A proline in a loop of the target, a bacterial winged helix-turn-helix domain-containing protein, was the landmark of the site, with aromatic side chains of the starting nanobody gathered around its ring. The rest of the site spread along the same loop and onto neighbouring helices. None of these nanobodies was made or assayed, so every structure and every effect on binding is a computed prediction.

Target sequence: MSYAEFKSAIQHHLRKNRQGATWVELREALALPYDRACPEWTRRLEEEIGLVRRKGSGRALVWVLSSSSAAPSRAPQT

Starting nanobody: EVQLVESGGGLVQAGGSLRLSCVASGITLADSAQAWYRQPPGNERDWVATISRTLLLYADSVKGRFTVSRDNAKNTLYLQMNSLEPEDTATYYCWDIKARIWGQGTLVTVSS

The predicted pose of the binder on its target:
């Protein structure tokens, strides 16, 4: 799987699952054979699609898209 | 005794079609997600397509040419490959995430 394909798949899944997902949940939903997310690709997603990994109710970080979190671009409207 | 067995590979000319099968035993495909992967000669396994109850995804290189499907009554995963190109030459594997197993693979050779 190329980075572009991975990015598209993660973005697609997280847009449908606004509550977020752990890496294990993403891996299972996408049927990925990787034990761990690639750190380089994860960092690129954080930069390119607004991926945020935050604490949830469990020990694993929850992956969410923060692009809908109204970045500073909404400041001119107030 | 959990097993995936691919079949349907062979030699085909460019522009041709093949249908691959992946028969599962010891697991129920409907309860999991599966993917097709392929390994071109001298290269690593690369993702082709993923199917689950809610998801259907394809690699950019196969979109519009390949179709993945499942027959839950036969516990079988399929890959319909159309408009085959020489770069589709590879050993094709099915993968099940719940059981975390690969099949043995089936060789597809596309000649020009």
């Amino acid at each position: 799987m190329s980075y572009a394909e991975f990015k598209s798949a993660i973005q697609h899944h997280l847009r449908k699952n606004r509550q977020g997902a752990t890496w294990v949940e993403l891996r299972e939903a996408l049927a990925l054979p990787y034990d761990r997310a690639c750190p380089e690709w994860t960092r690129r997603l954080e930069e390119e699609i607004g991926l945020v990994r935050r604490k949830g109710s469990g020990r694993a970080l929850v992956w969410v898209l923060s692009s809908s979190s109204a970045a500073p671009s909404r400041a001119p409207q107030t | 005794e959990v097993q995936l067995v691919e079949s349907g590979g062979g030699l085909v000319q460019a522009g041709g079609s093949l249908r691959l099968s992946c028969v599962a035993s010891g697991i129920t495909l409907a309860d999991s997600a599966q993917a097709w992967y392929r390994q071109p000669p001298g290269n690593e396994r690369d993702w082709v397509a993923t199917i689950s109850r809610t998801l259907l995804l394809y690699a950019d290189s196969v979109k519009g040419r390949f179709t993945v499907s499942r027959d839950n009554a036969k516990n079988t995963l399929y890959l319909q490959m159309n408009s085959l190109e020489p770069e589709d030459t590879a050993t094709y594997y099915c993968w099940d995430i719940k059981a975390r197993i690969w099949g043995q693979g089936t060789l597809v050779t596309v000649s020009s």

Residues are numbered sequentially along each chain, without an antibody scheme. The proline, target Pro33, lay against Tyr37 and Trp102 of the nanobody framework and Trp95 of CDR3. Nearby, Ile97 of CDR3 covered target Arg27, Glu28 and Ala31, while Thr50 and Leu55 of CDR2 met target Leu30. Framework residues Asp46, Trp47 and Asp60 faced the beginning of the target chain, at Met1 and Glu5. This design was the first baseline, meaning the best design so far, from which each round's variant was made and against which it was judged.

## Round 1: L55A

The CDR2 substitution L55A left predicted binding about the same. Leu55 had rested on target Leu30, whereas alanine only grazed Ala29. The binder's Ser52 gained a hydrogen bond to the Ala29 backbone, which may have offset the lost packing. The starting design remained the baseline.

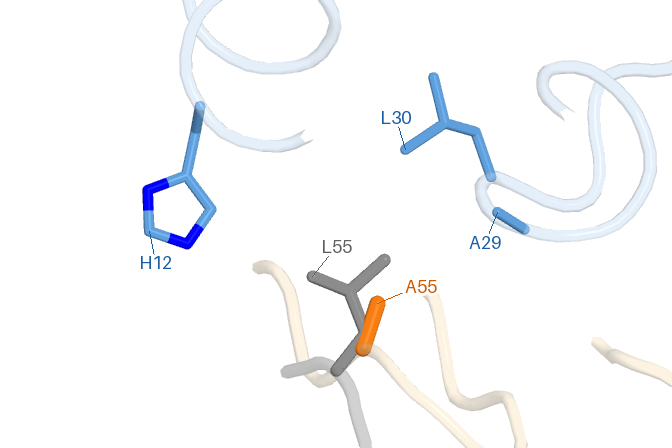
L55A is shown with the old side chain in gray, the new one in orange, and target His12, Ala29 and Leu30 in blue. Here and below, any dashes link polar atoms that lie close in one sampled model; the description keeps to bonds found in a majority of the models.

## Round 2: Q34F and W95K

With Q34F in CDR1 and W95K in CDR3, predicted binding was far weaker. Gln34 had only brushed target Ala31, but Trp95 had hydrogen-bonded to that residue's backbone and packed against it and Pro33. The variant had no reliable pose and was dropped. A flexible, charged lysine was probably a poor replacement for an indole beside proline, although the phenylalanine may have contributed.

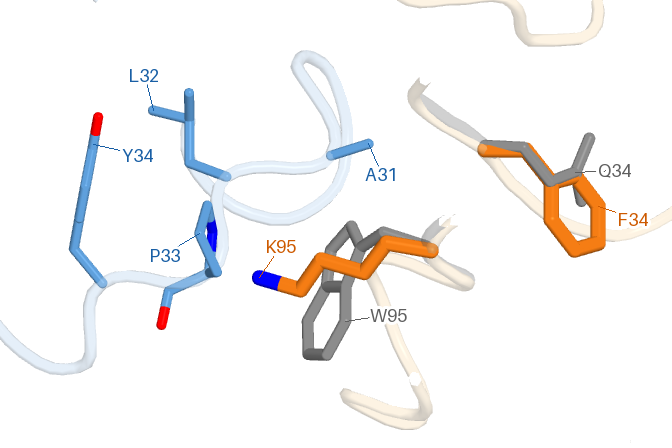
W95K and Q34F are overlaid on the earlier pose, beside target Ala31, Leu32, Pro33 and Tyr34.

## Round 3: L57N and I97F

Pairing L57N in CDR2 with I97F in CDR3 made predicted binding much weaker. Leu57 had lightly touched target Ala9 and Leu30, and Ile97 had lain across Arg27, Glu28 and Ala31. Neither replacement could be placed with confidence. The phenyl ring may have been too bulky, or asparagine too polar for its nonpolar neighbours, and neither was kept.

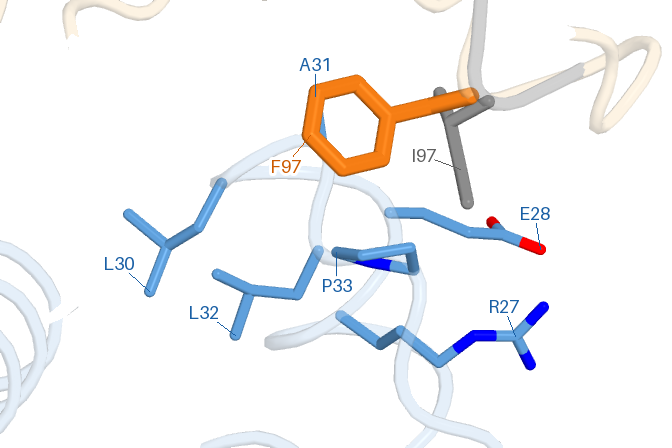
I97F is superimposed on the earlier pose near target Arg27, Glu28 and Ala31.

## Round 4: L55T and L57M

The CDR2 substitutions L55T and L57M produced no appreciable change in predicted binding. Thr55 exchanged leucine's packing on target Leu30 for a hydrogen bond to the Ala29 backbone, and Met57 settled against Ala9, which leucine had only skimmed. These gains and losses apparently balanced, and the baseline stood.

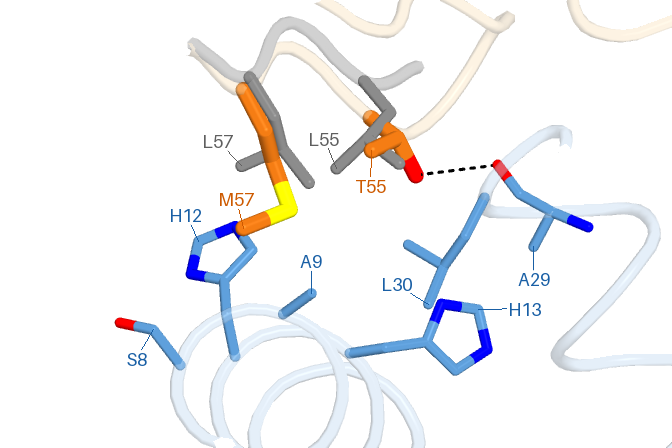
L57M and L55T appear with target Ala9, His12, Ala29 and Leu30.

## Round 5: Q34R and L57T

Predicted binding was weaker when Q34R in CDR1 accompanied L57T in CDR2. The original residues had made only marginal contact, Gln34 with target Ala31 and Leu57 with Ala9 and Leu30. Because the variant gave no dependable pose, the contacts did not explain the loss. Both substitutions were discarded.

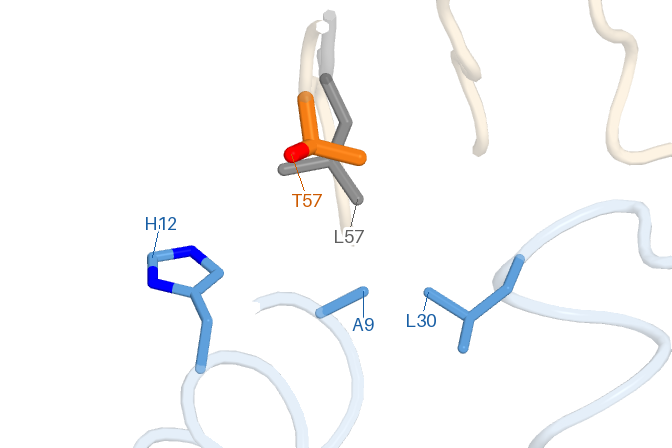
L57T is drawn beside target Ala9, His12 and Leu30.

## Round 6: A33S and I97F

A33S in CDR1, combined with I97F in CDR3, gave far weaker predicted binding and was not retained. Ala33 had sat just within reach of target Glu28, Ala29 and Ala31, overlapping the patch covered by Ile97. The new arrangement could not be modelled confidently. Both variants containing Phe97 had fared badly, which cast suspicion on the rigid ring, though it was never tried alone.

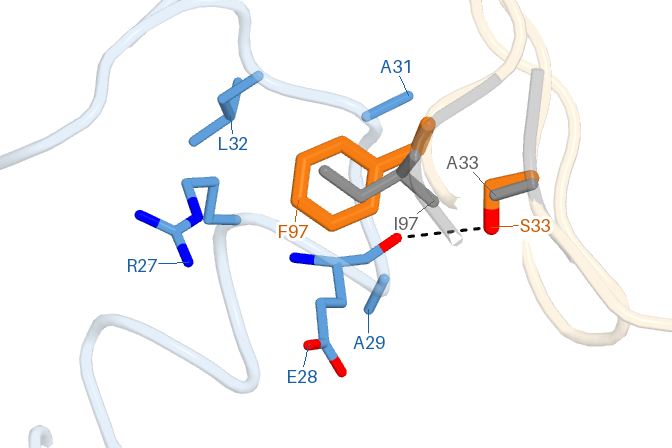
I97F and A33S are shown near target Arg27, Glu28, Ala29 and Ala31.

## Round 7: I97M

After I97M alone, predicted binding was essentially unchanged, and so was the baseline. Methionine covered the same target residues as isoleucine: Arg27, Glu28 and Ala31. This CDR3 position seemed to tolerate a flexible nonpolar chain of similar volume without profiting from it.

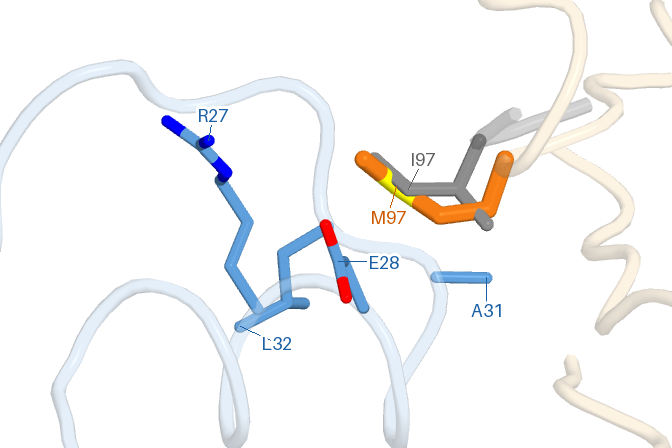
I97M appears with target Arg27, Glu28, Ala31 and Leu32.

## Round 8: L55G and I97S

L55G in CDR2 together with I97S in CDR3 made predicted binding far stronger, and the variant became the baseline. Gly55 gave up the contact with target Leu30 and made no lasting one in its place. Ser97 still packed against target Glu28 and Ala31, and added a hydrogen bond to the Glu28 backbone. Elsewhere, the binder's Tyr37 and Arg100 gained hydrogen bonds to the target backbone at Ala31 and Pro33, respectively.

The smaller residues may have let the nanobody settle closer to the main chain where the target helix gave way to the loop. Since they arrived together, neither could be credited alone.

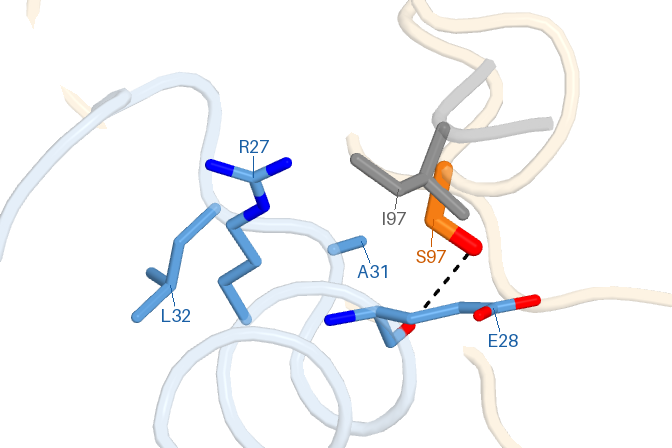
I97S is drawn next to target Arg27, Glu28, Ala31 and Leu32.

## Round 9: A33W and S52N

Against the new baseline, A33W in CDR1 with S52N in CDR2 left predicted binding much weaker. Ala33 had grazed target Glu28, Ala29 and Ala31, and Ser52 had just reached Ala29. The variant lacked a trustworthy pose and was set aside. Light contact need not mean spare room, and tryptophan may have crowded the helix, although an effect of asparagine could not be excluded.

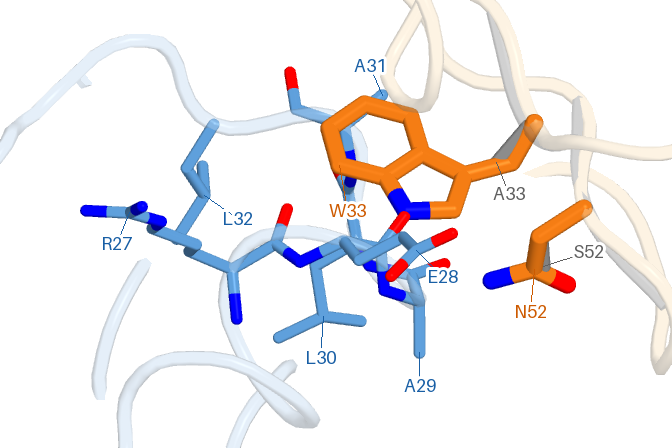
A33W and S52N are laid onto the earlier pose along target Arg27 to Leu32.

## Round 10: A59N and W95L

Far weaker predicted binding followed A59N in CDR2 and W95L in CDR3, so the baseline held. The nanobody adopted a different pose, in which Asn59 hydrogen-bonded to target His12, whereas alanine had brushed Glu5. Trp95 had packed against target Ala31, Leu32 and Pro33, but leucine made only glancing contact with Met1, Leu30, Ala31 and Pro33. Loss of the broad aromatic face plausibly outweighed the new bond.

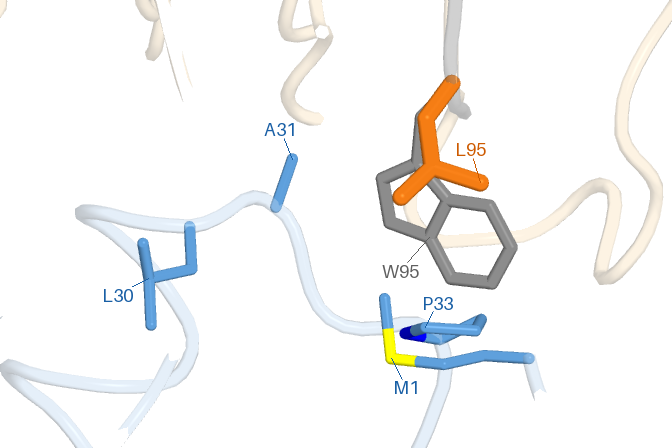
W95L is shown near target Met1, Leu30, Ala31 and Pro33, with the old binder laid onto the new pose.

## Round 11: L57V and R100F

The variant carrying L57V in CDR2 and R100F in CDR3 was predicted to bind much more weakly and was dropped. Leu57 had been in slight contact with target Ala9 and Leu30. Arg100, despite lying near the like charge of target Arg27, had formed a salt bridge with Asp35 and a hydrogen bond to the Pro33 backbone. A phenyl group could supply neither, a likely source of the loss, though the variant's pose was uncertain.

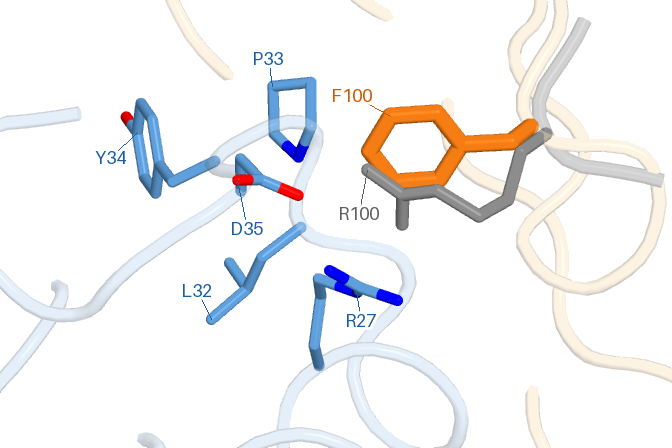
R100F appears beside target Arg27, Pro33 and Asp35.

## Round 12: S52W and R100Q

S52W in CDR2 and R100Q in CDR3 also gave far weaker predicted binding, leaving the baseline in place. No convincing pose emerged. Glutamine could donate hydrogen bonds but lacked the charge that had paired Arg100 with target Asp35, while tryptophan added bulk where Ser52 had skimmed Ala29. Either change could have been responsible.

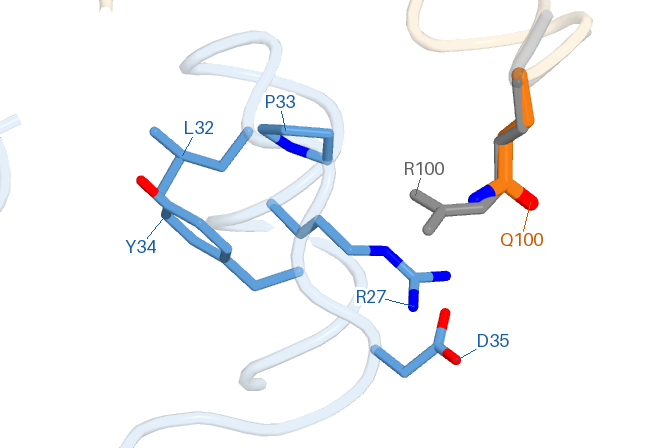
R100Q is shown with target Arg27 and Leu32 to Asp35.

## Round 13: S97Y

The single CDR3 substitution S97Y made predicted binding far weaker and was rejected. Serine had fitted against target Glu28 and Ala31 while hydrogen-bonding to the Glu28 backbone; the tyrosine variant could not be positioned reliably. Keeping a hydroxyl was evidently not enough. Together with the Phe97 variants, this suggested a space that admitted serine, isoleucine or methionine but not an aromatic ring.

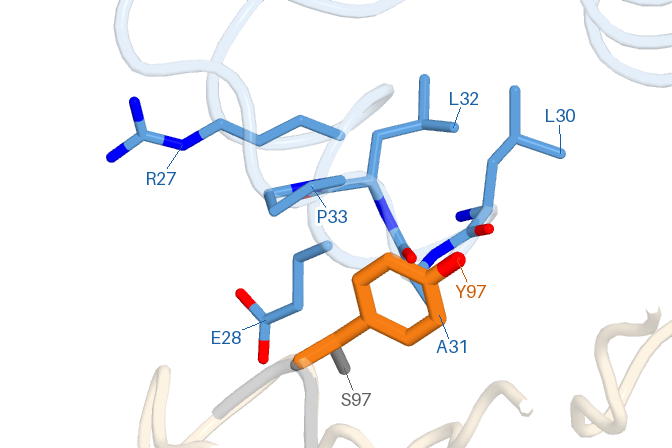
S97Y is overlaid on the earlier pose near target Arg27, Glu28 and Ala31.

## Round 14: T54D

With T54D in CDR2, predicted binding was stronger. Threonine had only just reached target His13 and Lys16. Aspartate hydrogen-bonded to His13 and Asn17, packed against Lys16, and used its own backbone to bond with His12 and Lys16. A carboxylate probably suited this helix face, where histidines offered hydrogen bonds and lysine a positive charge. Asp54 joined Gly55 and Ser97 in the baseline.

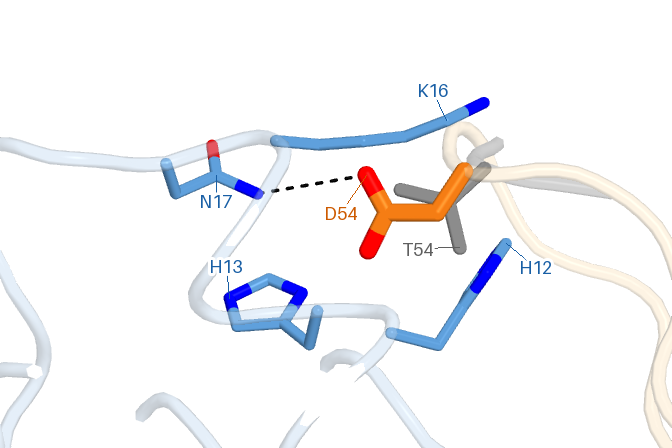
T54D is drawn with target His12, His13, Lys16 and Asn17.

## Round 15: S52G and L56T

S52G and L56T, both in CDR2, yielded stronger predicted binding and were carried forward. Glycine lost serine's faint contact with target Ala29, and position 56 had no persistent target contact before or after. The binder's Ala33, however, now packed against Ala29. A small adjustment of the loop may have improved the fit, but the contacts of the substituted residues did not explain the gain.

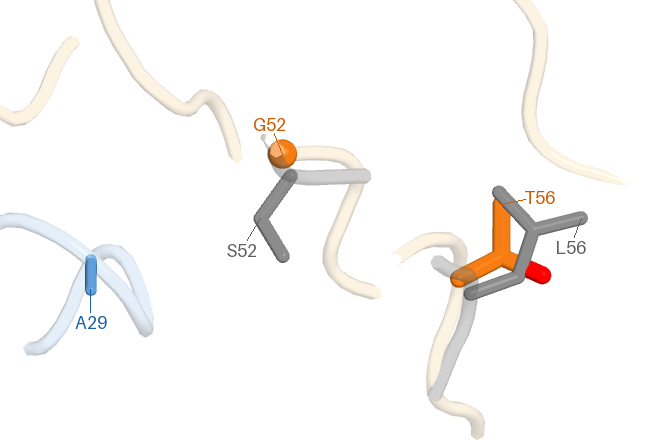
S52G and L56T appear with target Ala29.

## Round 16: D54I and L57Q

Predicted binding became weaker with the CDR2 pair D54I and L57Q, and neither was adopted. Isoleucine lay against target His13 but lost the hydrogen bonds that Asp54 had made to His12, His13 and Lys16. Leu57 by this stage packed against target Ala9 and His12, and glutamine kept only Ala9. The result was consistent with a preference for aspartate at position 54, although reduced packing at 57 may have shared the cost.

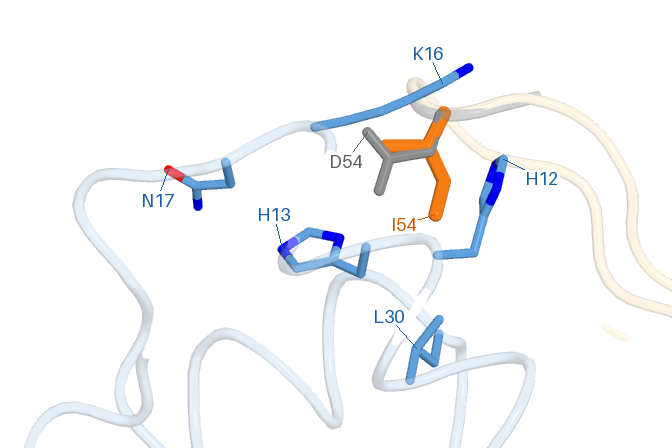
D54I is shown among target His12, His13, Lys16, Asn17 and Leu30.

## Round 17: A35Y and W95I

Introducing A35Y in CDR1 and W95I in CDR3 resulted in much weaker predicted binding. Ala35 had lightly touched target Ala31, and Trp95 had covered Ala31 and Pro33. The variant had no well-defined pose and was discarded. Tyrosine may have crowded the target loop, while isoleucine offered it less surface than tryptophan.

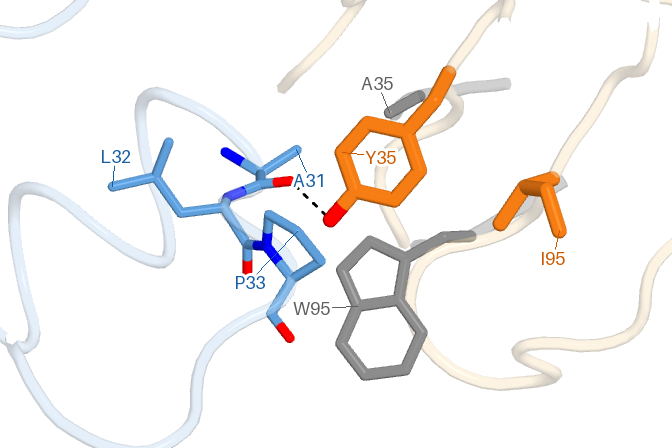
A35Y and W95I are drawn beside target Ala31, Leu32 and Pro33.

## The resulting design

The best design overall was that of round 15, which carried S52G, T54D, L55G, L56T and I97S. Its predicted binding was far stronger than that of the starting nanobody, and its interface was modelled with confidence.

Final nanobody: EVQLVESGGGLVQAGGSLRLSCVASGITLADSAQAWYRQPPGNERDWVATIGRDGTLYADSVKGRFTVSRDNAKNTLYLQMNSLEPEDTATYYCWDSKARIWGQGTLVTVSS

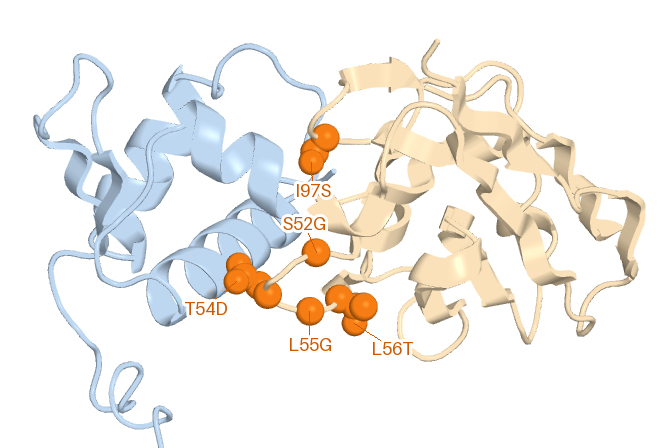
The whole final complex is shown with the target in pale blue, the binder in pale orange, and side chains that differ from the start as orange spheres.

The predictions favored a binder that surrounded target Pro33 with aromatic side chains, here Tyr37, Trp95 and Trp102, and hydrogen-bonded to the nearby target backbone. Ser97 did so at Glu28, Thr50 at Leu30, Tyr37 at Ala31 and Arg100 at Pro33, with the arginine also pairing with target Asp35. On the helix bearing target His12, His13 and Lys16, they favored aspartate at binder position 54, with nonpolar Leu57 alongside. Glycines at binder positions 52 and 55 and threonine at 56 belonged to favorable pairs, though their separate effects were unresolved. The framework contacts of Asp46, Trp47 and Asp60 with target Met1 and Glu5 persisted but were never varied.

The clearest thing to avoid was an aromatic ring at binder position 97. On the less direct evidence of paired substitutions, the predictions also disfavored replacing Trp95, Arg100 or Asp54, putting a polar residue at 57, and adding bulky rings at 33, 35 or 52, where small side chains appeared to leave room for a close approach to the target.